# Tyrosines, charges and small residues: a nanobody against an archaeal dodecin

The surface in question combines a helix rich in acidic side chains with the edges of neighbouring strands and two loops. The helix offers negative charge and polar groups. The strands mix greasy patches with charges of both signs, and the loops add proline and isoleucine. The target is Dodecin from Archaea, one of a family of small flavin-binding proteins, and the binder is a nanobody. Every binding effect described here, like every structure, is a computed prediction and not a laboratory measurement.

The target sequence: MTFVKIIETIGSSPQNWEDAVQNAVEEATQLPIFKSKSKITGVNIKNFDVEVEDNRVTRFLCRVEILLE

The starting nanobody: QVQLQESGGGLVQPGGSLRLSCAASGSIEGMNEDGWYRQDPGKGRELVALIYRLGTTFYAGSVKGRFTISRDNAKNTVYLEMSSLKPEDTAVYYCNAAGYRLPYGRDEFWGQGTQVTVSS

Predicted starting complex, target first:
Amino acid sequence: MTFVKIIETIGSSPQNWEDAVQNAVEEATQLPIFKSKSKITGVNIKNFDVEVEDNRVTRFLCRVEILLE
Amino acid sequence: QVQLQESGGGLVQPGGSLRLSCAASGSIEGMNEDGWYRQDPGKGRELVALIYRLGTTFYAGSVKGRFTISRDNAKNTVYLEMSSLKPEDTAVYYCNAAGYRLPYGRDEFWGQGTQVTVSS
């Protein structure tokens, strides 16, 4: 019997959303709820966003739900 | 609260090298992006380089191949090694530590800046 836990986090990158997603997953592994035995079983993308300064995109952002066993 | 302290700026001849340091103190929990920015008088702040917690880096096109960002986790210190310096690299350099918090928001902290001058 496996319990699923959900972590919500935001990743960012100055280059693209693909890197932002990878950074979000890495951020999750730094959280206290992420134990050494934790296993990521899925990642749900909730939002893709950008930050804009002076009418130019400066960061690509993603908000994700990370599913843990 | 995070406090950042830059050091290593100075005057250097074109083609020279400098190493900037940014020492962090206080709580860095939730900070996953460290970076260096620079600013000329009267202009906006320009991103120079970023390093993420697991070591992924990004460089602005104008400095790629000449600058290297790195992090010493034991010392909570971020470095910018600058080589092949040009007069156009003259600026105040600021370090930045940042992270995103839910549901929304960017938390960031800035150092006070260190002057780099590249001149004959």

Numbering is sequential along each chain. On the target, the helix contributes Asp19, Asn23, Glu26, Glu27 and Gln30. The strands contribute residues such as Ile10, Ser12, Glu51, Arg59 and Leu61, and the loops Pro14, Gln15, Leu31 and Ile33. The starting nanobody has no modelled position on this surface that can be trusted, so the early trials can be judged by outcome but not by contacts.

## Tyrosine 52 to valine, arginine 53 to lysine, arginine 106 to aspartate

In CDR2, one mutation swaps an aromatic, hydroxyl-bearing side chain for a small greasy one, and another keeps a positive charge. In CDR3, a positive charge becomes negative. Does the combination help the starting nanobody?

The predicted effect is negative, so the starting nanobody remains the current lead. No reliable contacts exist before or after, and the three mutations cannot be separated.

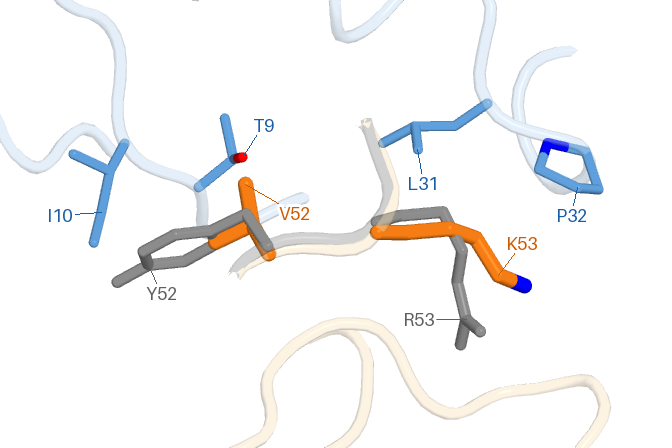
Tyrosine 52 to valine and arginine 53 to lysine, with the old side chains gray, the new ones orange and target residues Thr9, Ile10, Leu31 and Pro32 blue; the old binder is laid onto the new pose. The close-ups each come from a single predicted structure, whose polar contacts are dashed; the text goes by what most predictions agree on, which may be fewer bonds.

## Glycine 30 to arginine, asparagine 32 to histidine

Both positions lie in CDR1. One mutation adds a long positive side chain where there was none, and the other trades an amide for an imidazole ring. What should an acidic target make of them?

The predicted effect is neutral: the design ranks about level with the current lead, which stays unchanged. Added positive charge might seem attractive here, but without a dependable pose nothing shows whether it reaches an acid.

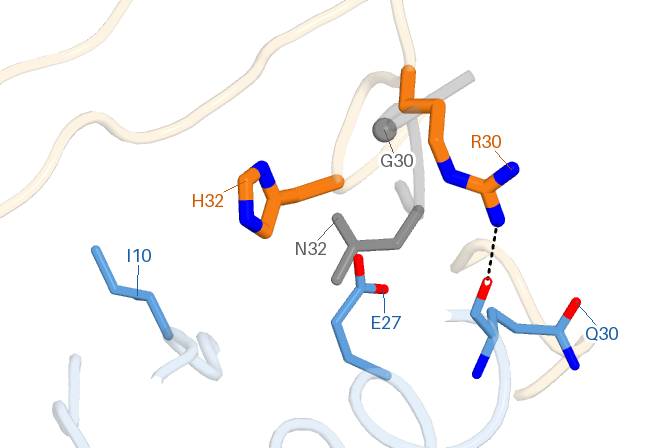
Asparagine 32 to histidine and glycine 30 to arginine, with target residues Ile10, Glu27 and Gln30.

## Tyrosine 52 to asparagine, arginine 106 to isoleucine

Here position 52 becomes small and polar, while position 106 in CDR3 gives up its charge for a greasy side chain. Is that a better pairing?

This one is expected to hurt, and the current lead stands. The contacts are unresolved, so the loss cannot be assigned to either mutation.

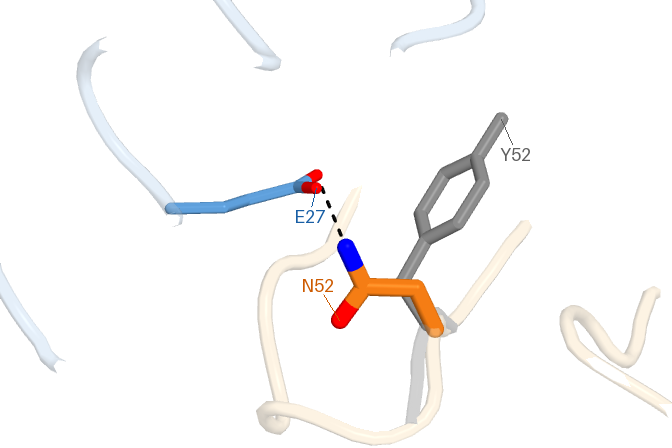
Tyrosine 52 to asparagine near target residue Glu27, with the old binder laid onto the new pose.

## Glutamate 33 to arginine, arginine 101 to lysine, leucine 102 to isoleucine

The CDR1 mutation reverses a charge. The two in CDR3 are milder, one keeping positive charge and the other keeping a greasy side chain of the same size. Can the loops absorb all three?

The predicted effect is negative, and none of the three is carried forward. The charge reversal is the most drastic change, but no trusted contact shows that it is the cause.

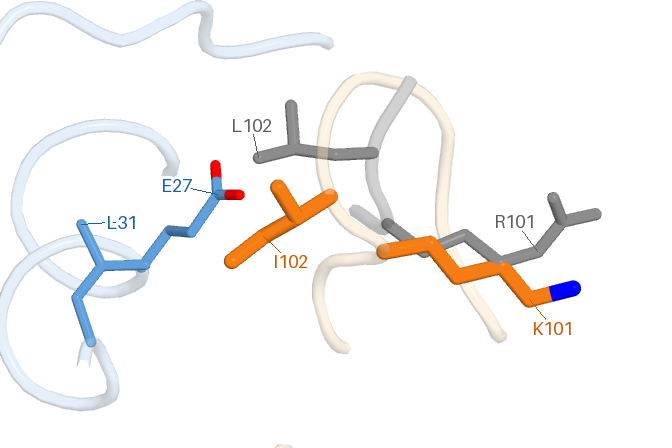
Leucine 102 to isoleucine and arginine 101 to lysine, with target residues Glu27 and Leu31 and the old binder laid onto the new pose.

## Glutamate 33 to aspartate, phenylalanine 58 to proline

Position 33 now keeps its negative charge on a shorter side chain. At position 58, in CDR2, an aromatic ring gives way to rigid proline. Is keeping the charge enough?

It is not: the trial is expected to hurt, and the current lead is retained. Proline restricts the backbone, which may contribute, but the models offer no contacts to test that.

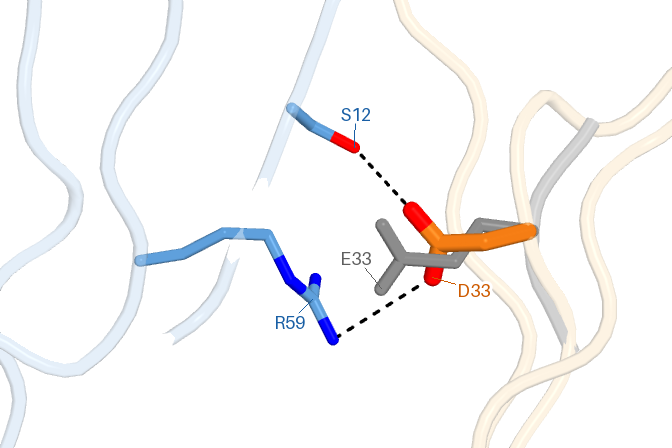
Glutamate 33 to aspartate, with target residues Ser12 and Arg59 and the old binder laid onto the new pose.

## Asparagine 32 to arginine, tyrosine 100 to aspartate, arginine 106 to tryptophan

CDR1 gains a positive charge. In CDR3, an aromatic residue becomes acidic at position 100, and a charged one becomes a large aromatic at position 106. How does this wider reshuffle fare?

Its predicted effect is negative, and the current lead does not change. With three mutations and no dependable pose, the cause stays open.

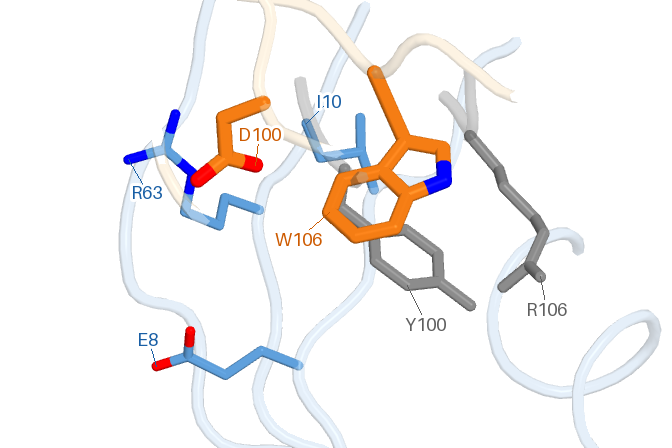
Tyrosine 100 to aspartate and arginine 106 to tryptophan, with target residues Glu8, Ile10 and Arg63 and the old binder laid onto the new pose.

## Glycine 30 to isoleucine, leucine 50 to phenylalanine

Both mutations add greasy bulk, one in CDR1 and one at the start of CDR2. Does more hydrophobic surface pay?

Not in this trial, where the predicted effect is negative and both mutations are dropped. The contacts cannot say which one matters.

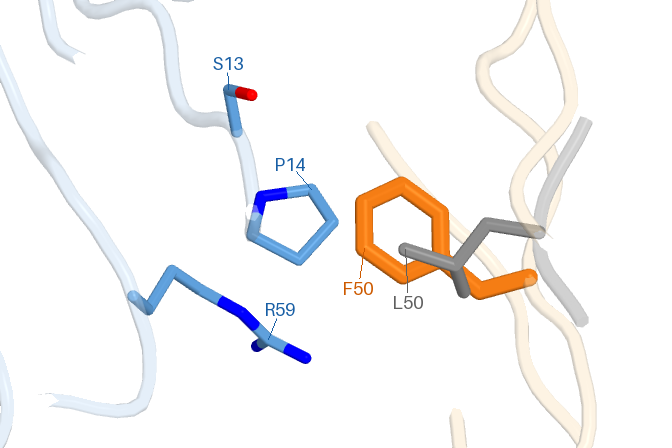
Leucine 50 to phenylalanine, with target residues Ser13, Pro14 and Arg59.

## Glutamate 29 to isoleucine, tyrosine 52 to glutamine

In CDR1 an acid becomes greasy, and in CDR2 tyrosine 52 becomes a flexible amide. Can an amide stand in for the tyrosine?

The pair is expected to hurt, and the current lead remains the starting nanobody. Valine, asparagine and glutamine have now each replaced Tyr52 in a losing trial, though always alongside another mutation.

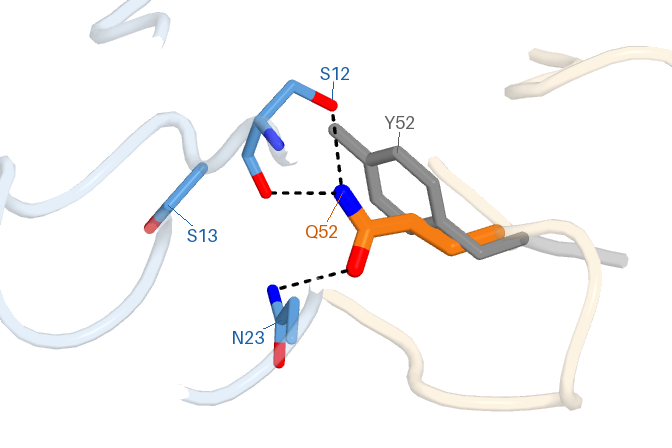
Tyrosine 52 to glutamine, with target residues Ser12, Ser13 and Asn23 and the old binder laid onto the new pose.

## Leucine 54 to alanine, arginine 101 to tyrosine

The CDR2 mutation trims a bulky side chain to a methyl group, while the CDR3 mutation replaces a charge with an aromatic ring. What does making one loop smaller and the other more aromatic do?

The predicted effect is strongly positive, and both mutations enter the current lead. A trustworthy pose now appears. Ala54 lies against Glu26, Glu27 and Gln30 on the target helix, and its backbone hydrogen-bonds to Glu27. Tyr101 only grazes target Ile10. The small alanine may allow a close approach to the helix, but the two mutations are not tested apart.

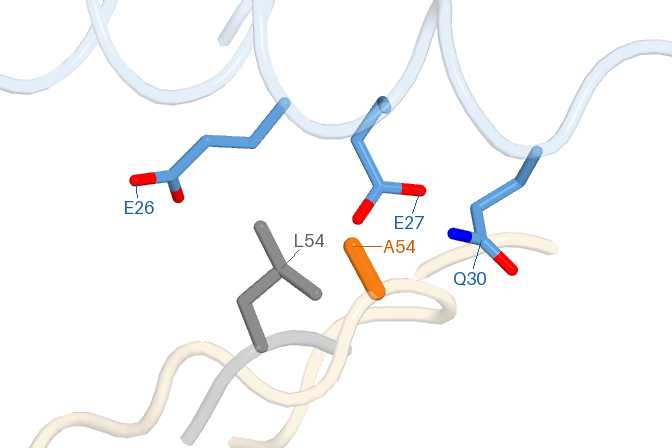
Leucine 54 to alanine, with target residues Glu26, Glu27 and Gln30.

## Tyrosine 52 to phenylalanine, alanine 54 to valine

In the current lead, Tyr52 hydrogen-bonds to target Ser12 and packs against Asn23, next to the Ala54 contacts. One mutation removes only a hydroxyl, and the other adds two methyl groups. Are such small changes tolerated?

They are expected to hurt badly, and the current lead keeps Tyr52 and Ala54. The dependable pose disappears, and every contact at both positions goes with it. Phenylalanine cannot make the side-chain hydrogen bond to Ser12, a likely part of the cost, but the valine could be equally to blame.

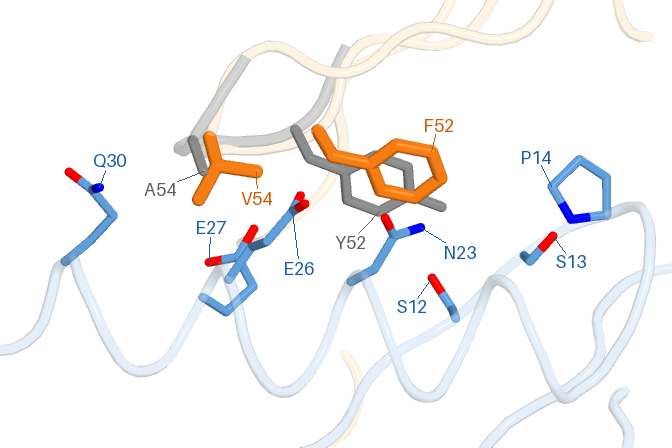
Alanine 54 to valine and tyrosine 52 to phenylalanine, with target residues Ser12, Ser13, Pro14, Asn23, Glu26, Glu27 and Gln30.

## Threonine 56 to lysine, phenylalanine 58 to tyrosine

Both positions are in CDR2. Thr56 hydrogen-bonds to target Glu26, and Phe58 packs on Pro14 and Gln15. The mutations bring in a positive charge and a hydroxyl. Does this polar stretch of target reward them?

The predicted effect is positive, and both mutations join the current lead. Lys56 gives up the Glu26 bond and forms a salt bridge with Asp19. Tyr58 keeps the packing of the phenylalanine, extends it to Asp19, and hydrogen-bonds to Asp19 and Asn23. Opposite charge and an added polar group plausibly suit this spot, although the trial does not rank the two.

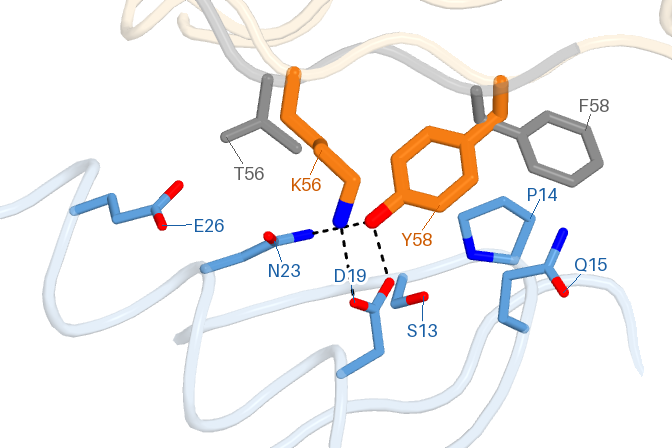
Phenylalanine 58 to tyrosine and threonine 56 to lysine, with target residues Ser13, Pro14, Gln15, Asp19, Asn23 and Glu26.

## Lysine 56 to serine, arginine 106 to valine

Serine would replace the lysine that pairs with Asp19. In CDR3, Arg106 sits near target Arg59, like charge beside like charge, and valine would remove that clash. Which consideration weighs more?

Taken together, the mutations are expected to hurt, and neither is adopted. Ser56 hydrogen-bonds to Asn23 but has no charge for Asp19, and Tyr58 also loses its contacts with that acid. Val106 merely grazes Glu51. The lost salt bridge is a reasonable suspect.

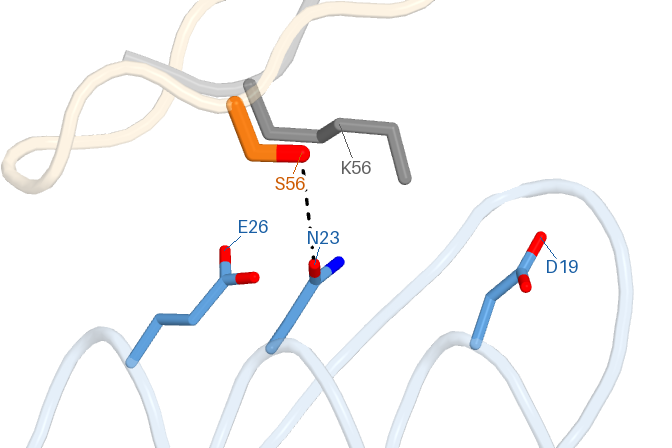
Lysine 56 to serine, with target residues Asp19, Asn23 and Glu26.

## Tyrosine 52 to phenylalanine, tyrosine 58 to glutamate, leucine 102 to phenylalanine

Tyr52 now hydrogen-bonds to both the side chain and the backbone of Ser12 and packs on Glu27. Leu102, in CDR3, packs on Glu8, Ile10 and Arg63. What happens when one tyrosine loses its hydroxyl, another becomes acidic and the leucine becomes aromatic?

The predicted effect is negative, and the current lead is unaltered. Phe52 keeps the Glu27 packing but neither Ser12 bond. Glu58 bonds to Gln15 yet sits close to Asp19, and two negative charges there probably repel. Phe102 trades Ile10 for Thr9, with no clear gain.

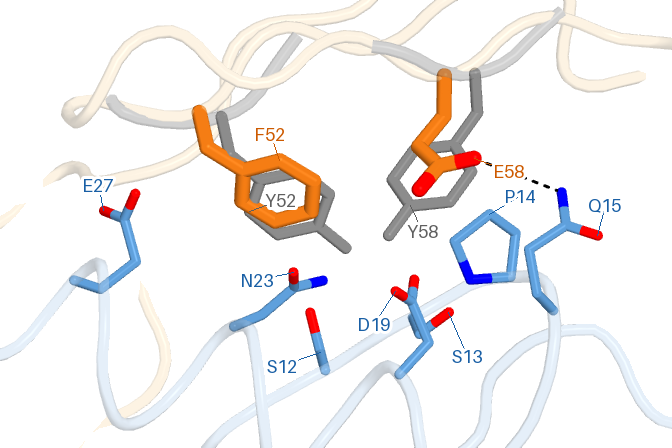
Tyrosine 58 to glutamate and tyrosine 52 to phenylalanine, with target residues Ser12, Ser13, Pro14, Gln15, Asp19, Asn23 and Glu27.

## Tyrosine 52 to isoleucine, arginine 53 to histidine, tyrosine 101 to leucine

Arg53 packs on Gln30, and its backbone hydrogen-bonds to Glu27. Tyr101 still does little more than graze Ile10. Can greasy residues replace the two tyrosines while histidine replaces the arginine?

The trial is expected to hurt severely, so all three are rejected. Ile52 packs on Asn23 but cannot hydrogen-bond to Ser12 through its side chain. His53 has no lasting contact, and Ala54 loses its backbone bond to Glu27. Leu101 touches Ile10 as lightly as the tyrosine did, so its share is unclear.

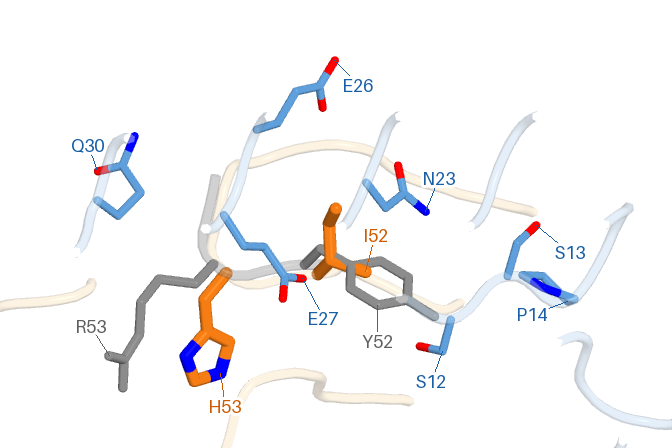
Tyrosine 52 to isoleucine and arginine 53 to histidine, with target residues Ser12, Ser13, Pro14, Asn23, Glu26, Glu27 and Gln30.

## Tyrosine 100 to histidine, tyrosine 104 to phenylalanine

Both are CDR3 positions. Tyr100 packs on Ile10, Ser12, Glu51 and Leu61, whereas Tyr104 only brushes Ile10. Each mutation keeps a ring but changes its polarity. Does the interface notice?

Barely, if at all: the predicted effect is neutral, and the current lead is kept. His100 retains most of the packing and adds a hydrogen bond to Glu51, while Tyr52 loses its bond to the Ser12 backbone. These changes may offset each other. Phe104 makes only faint contact with Leu61 and Arg63.

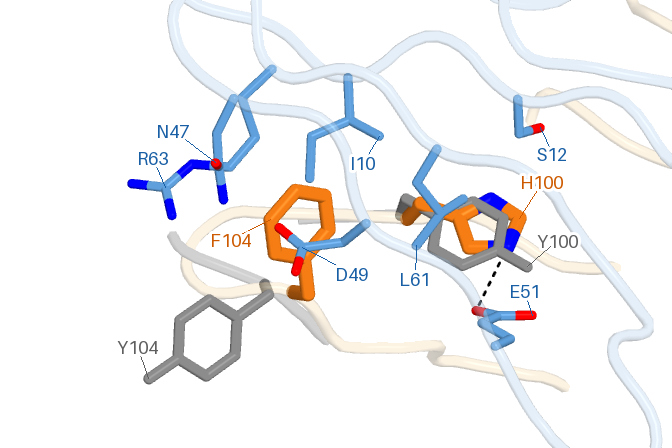
Tyrosine 100 to histidine and tyrosine 104 to phenylalanine, with target residues Ile10, Ser12, Asn47, Asp49, Glu51, Leu61 and Arg63.

## Tyrosine 52 to arginine, lysine 56 to histidine

An arginine at position 52 could meet the acidic helix, while histidine at position 56 is a less reliably charged partner for Asp19. Does moving the charge work?

The predicted effect is strongly negative, and the current lead holds. Arg52 does form a salt bridge with Glu27 and still bonds to Ser12. However, His56 only skims Asp19 and Asn23, and the backbone bonds from Arg53 and Ala54 to Glu27 vanish. One new salt bridge apparently does not repay those losses.

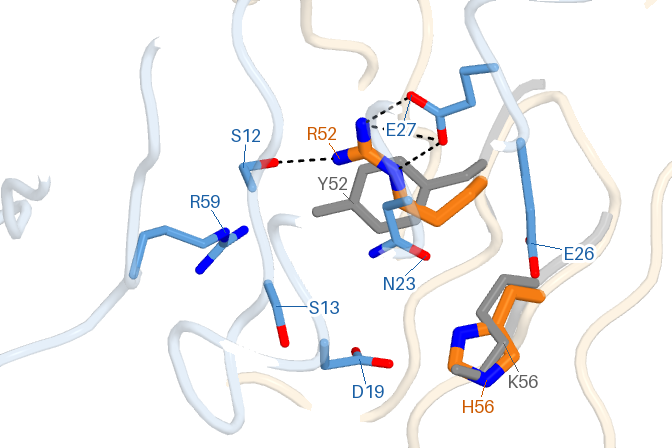
Tyrosine 52 to arginine and lysine 56 to histidine, with target residues Ser12, Ser13, Asp19, Asn23, Glu26, Glu27 and Arg59.

## Arginine 53 to glutamate, alanine 54 to valine

Both CDR2 neighbours face the acidic helix. One mutation reverses a charge, and the other again enlarges Ala54. Can the loop hold its place?

It is expected to hurt greatly, and neither mutation is carried forward. Glu53 makes no steady contact, and Val54 packs on Glu27 and Gln30 without the backbone bond to Glu27. A negative side chain is probably unwelcome beside Glu26 and Glu27, though the valine's part cannot be excluded.

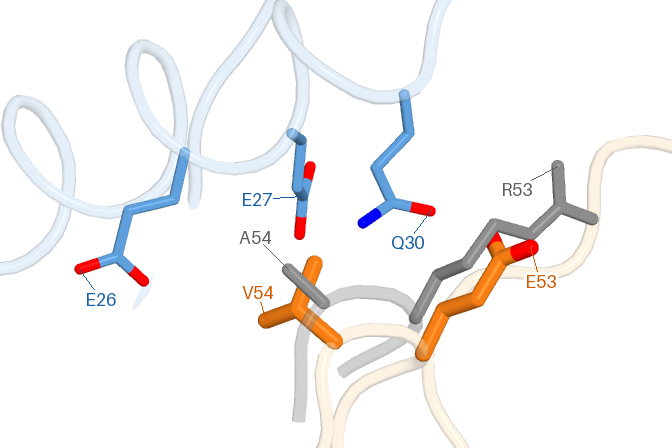
Alanine 54 to valine and arginine 53 to glutamate, with target residues Glu26, Glu27 and Gln30.

## Threonine 57 to isoleucine, alanine 98 to arginine, arginine 106 to isoleucine

Thr57 in CDR2 and Ala98 in CDR3 have no steady target contact, and Arg106 still sits near Arg59. The mutations add a greasy side chain, add a positive charge and remove one. Is this a useful exchange?

The predicted effect is positive, and all three mutations are adopted. Arg98 forms a salt bridge with Glu51, although it too lies near Arg59. Ile106 packs on Ile10 and Leu61, a natural match of greasy surfaces. Ile57 still touches nothing, so the contacts give it no evident role. Tyr100 gains hydrogen bonds to Thr9, Ile10 and Ser12, while Leu102 loses its packing on Glu8 and Arg63.

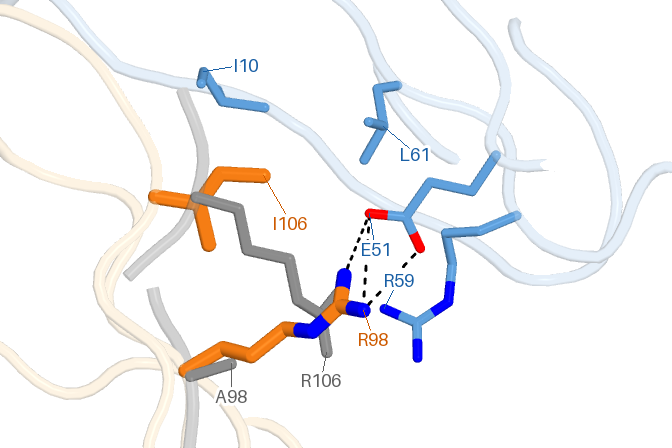
Arginine 106 to isoleucine and alanine 98 to arginine, with target residues Ile10, Glu51, Arg59 and Leu61 and the old binder laid onto the new pose.

## The final design

The last current lead is the best design overall, and its predicted improvement over the starting nanobody is large. It carries alanine 54, lysine 56, isoleucine 57, tyrosine 58, arginine 98, tyrosine 101 and isoleucine 106.

The final nanobody: QVQLQESGGGLVQPGGSLRLSCAASGSIEGMNEDGWYRQDPGKGRELVALIYRAGKIYYAGSVKGRFTISRDNAKNTVYLEMSSLKPEDTAVYYCNARGYYLPYGIDEFWGQGTQVTVSS

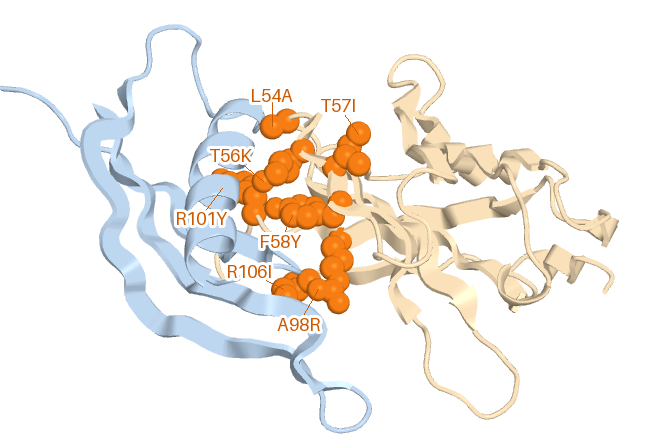
The whole final complex, with the target pale blue, the binder pale orange and the side chains that differ from the start shown as orange spheres.

## What this target wants from a binder

The predictions favor a CDR2 that settles against the acidic helix. Position 52 wants tyrosine, which bonds to Ser12 and packs on Glu27: valine, asparagine, glutamine, phenylalanine, isoleucine and arginine all appear only in losing trials. Position 54 favors small alanine, since valine loses twice. Arginine is the best residue tried at position 53, where lysine, histidine and glutamate all fall in losing trials. Lysine at 56 answers Asp19 with opposite charge, and tyrosine at 58 combines packing on Pro14 with hydrogen bonds to Asp19 and Asn23.

CDR3 covers the strands. An aromatic residue suits position 100, where histidine is part of a neutral trial and aspartate of a losing one. Arginine at 98 pairs with Glu51. Isoleucine at 106 fits the greasy patch of Ile10 and Leu61, but it also appears in an early losing trial, so its value may depend on its surroundings. Tyr101 finally packs on Ile7, Leu31 and Ile33. In CDR1, Glu33 forms a salt bridge with Arg59, and both arginine and aspartate there belong to losing trials.

What to avoid follows from the same pattern: negative charge facing the helix, extra bulk at position 54, and loss of the tyrosine at 52. These lessons remain tentative, because every trial combines mutations and none isolates a single one.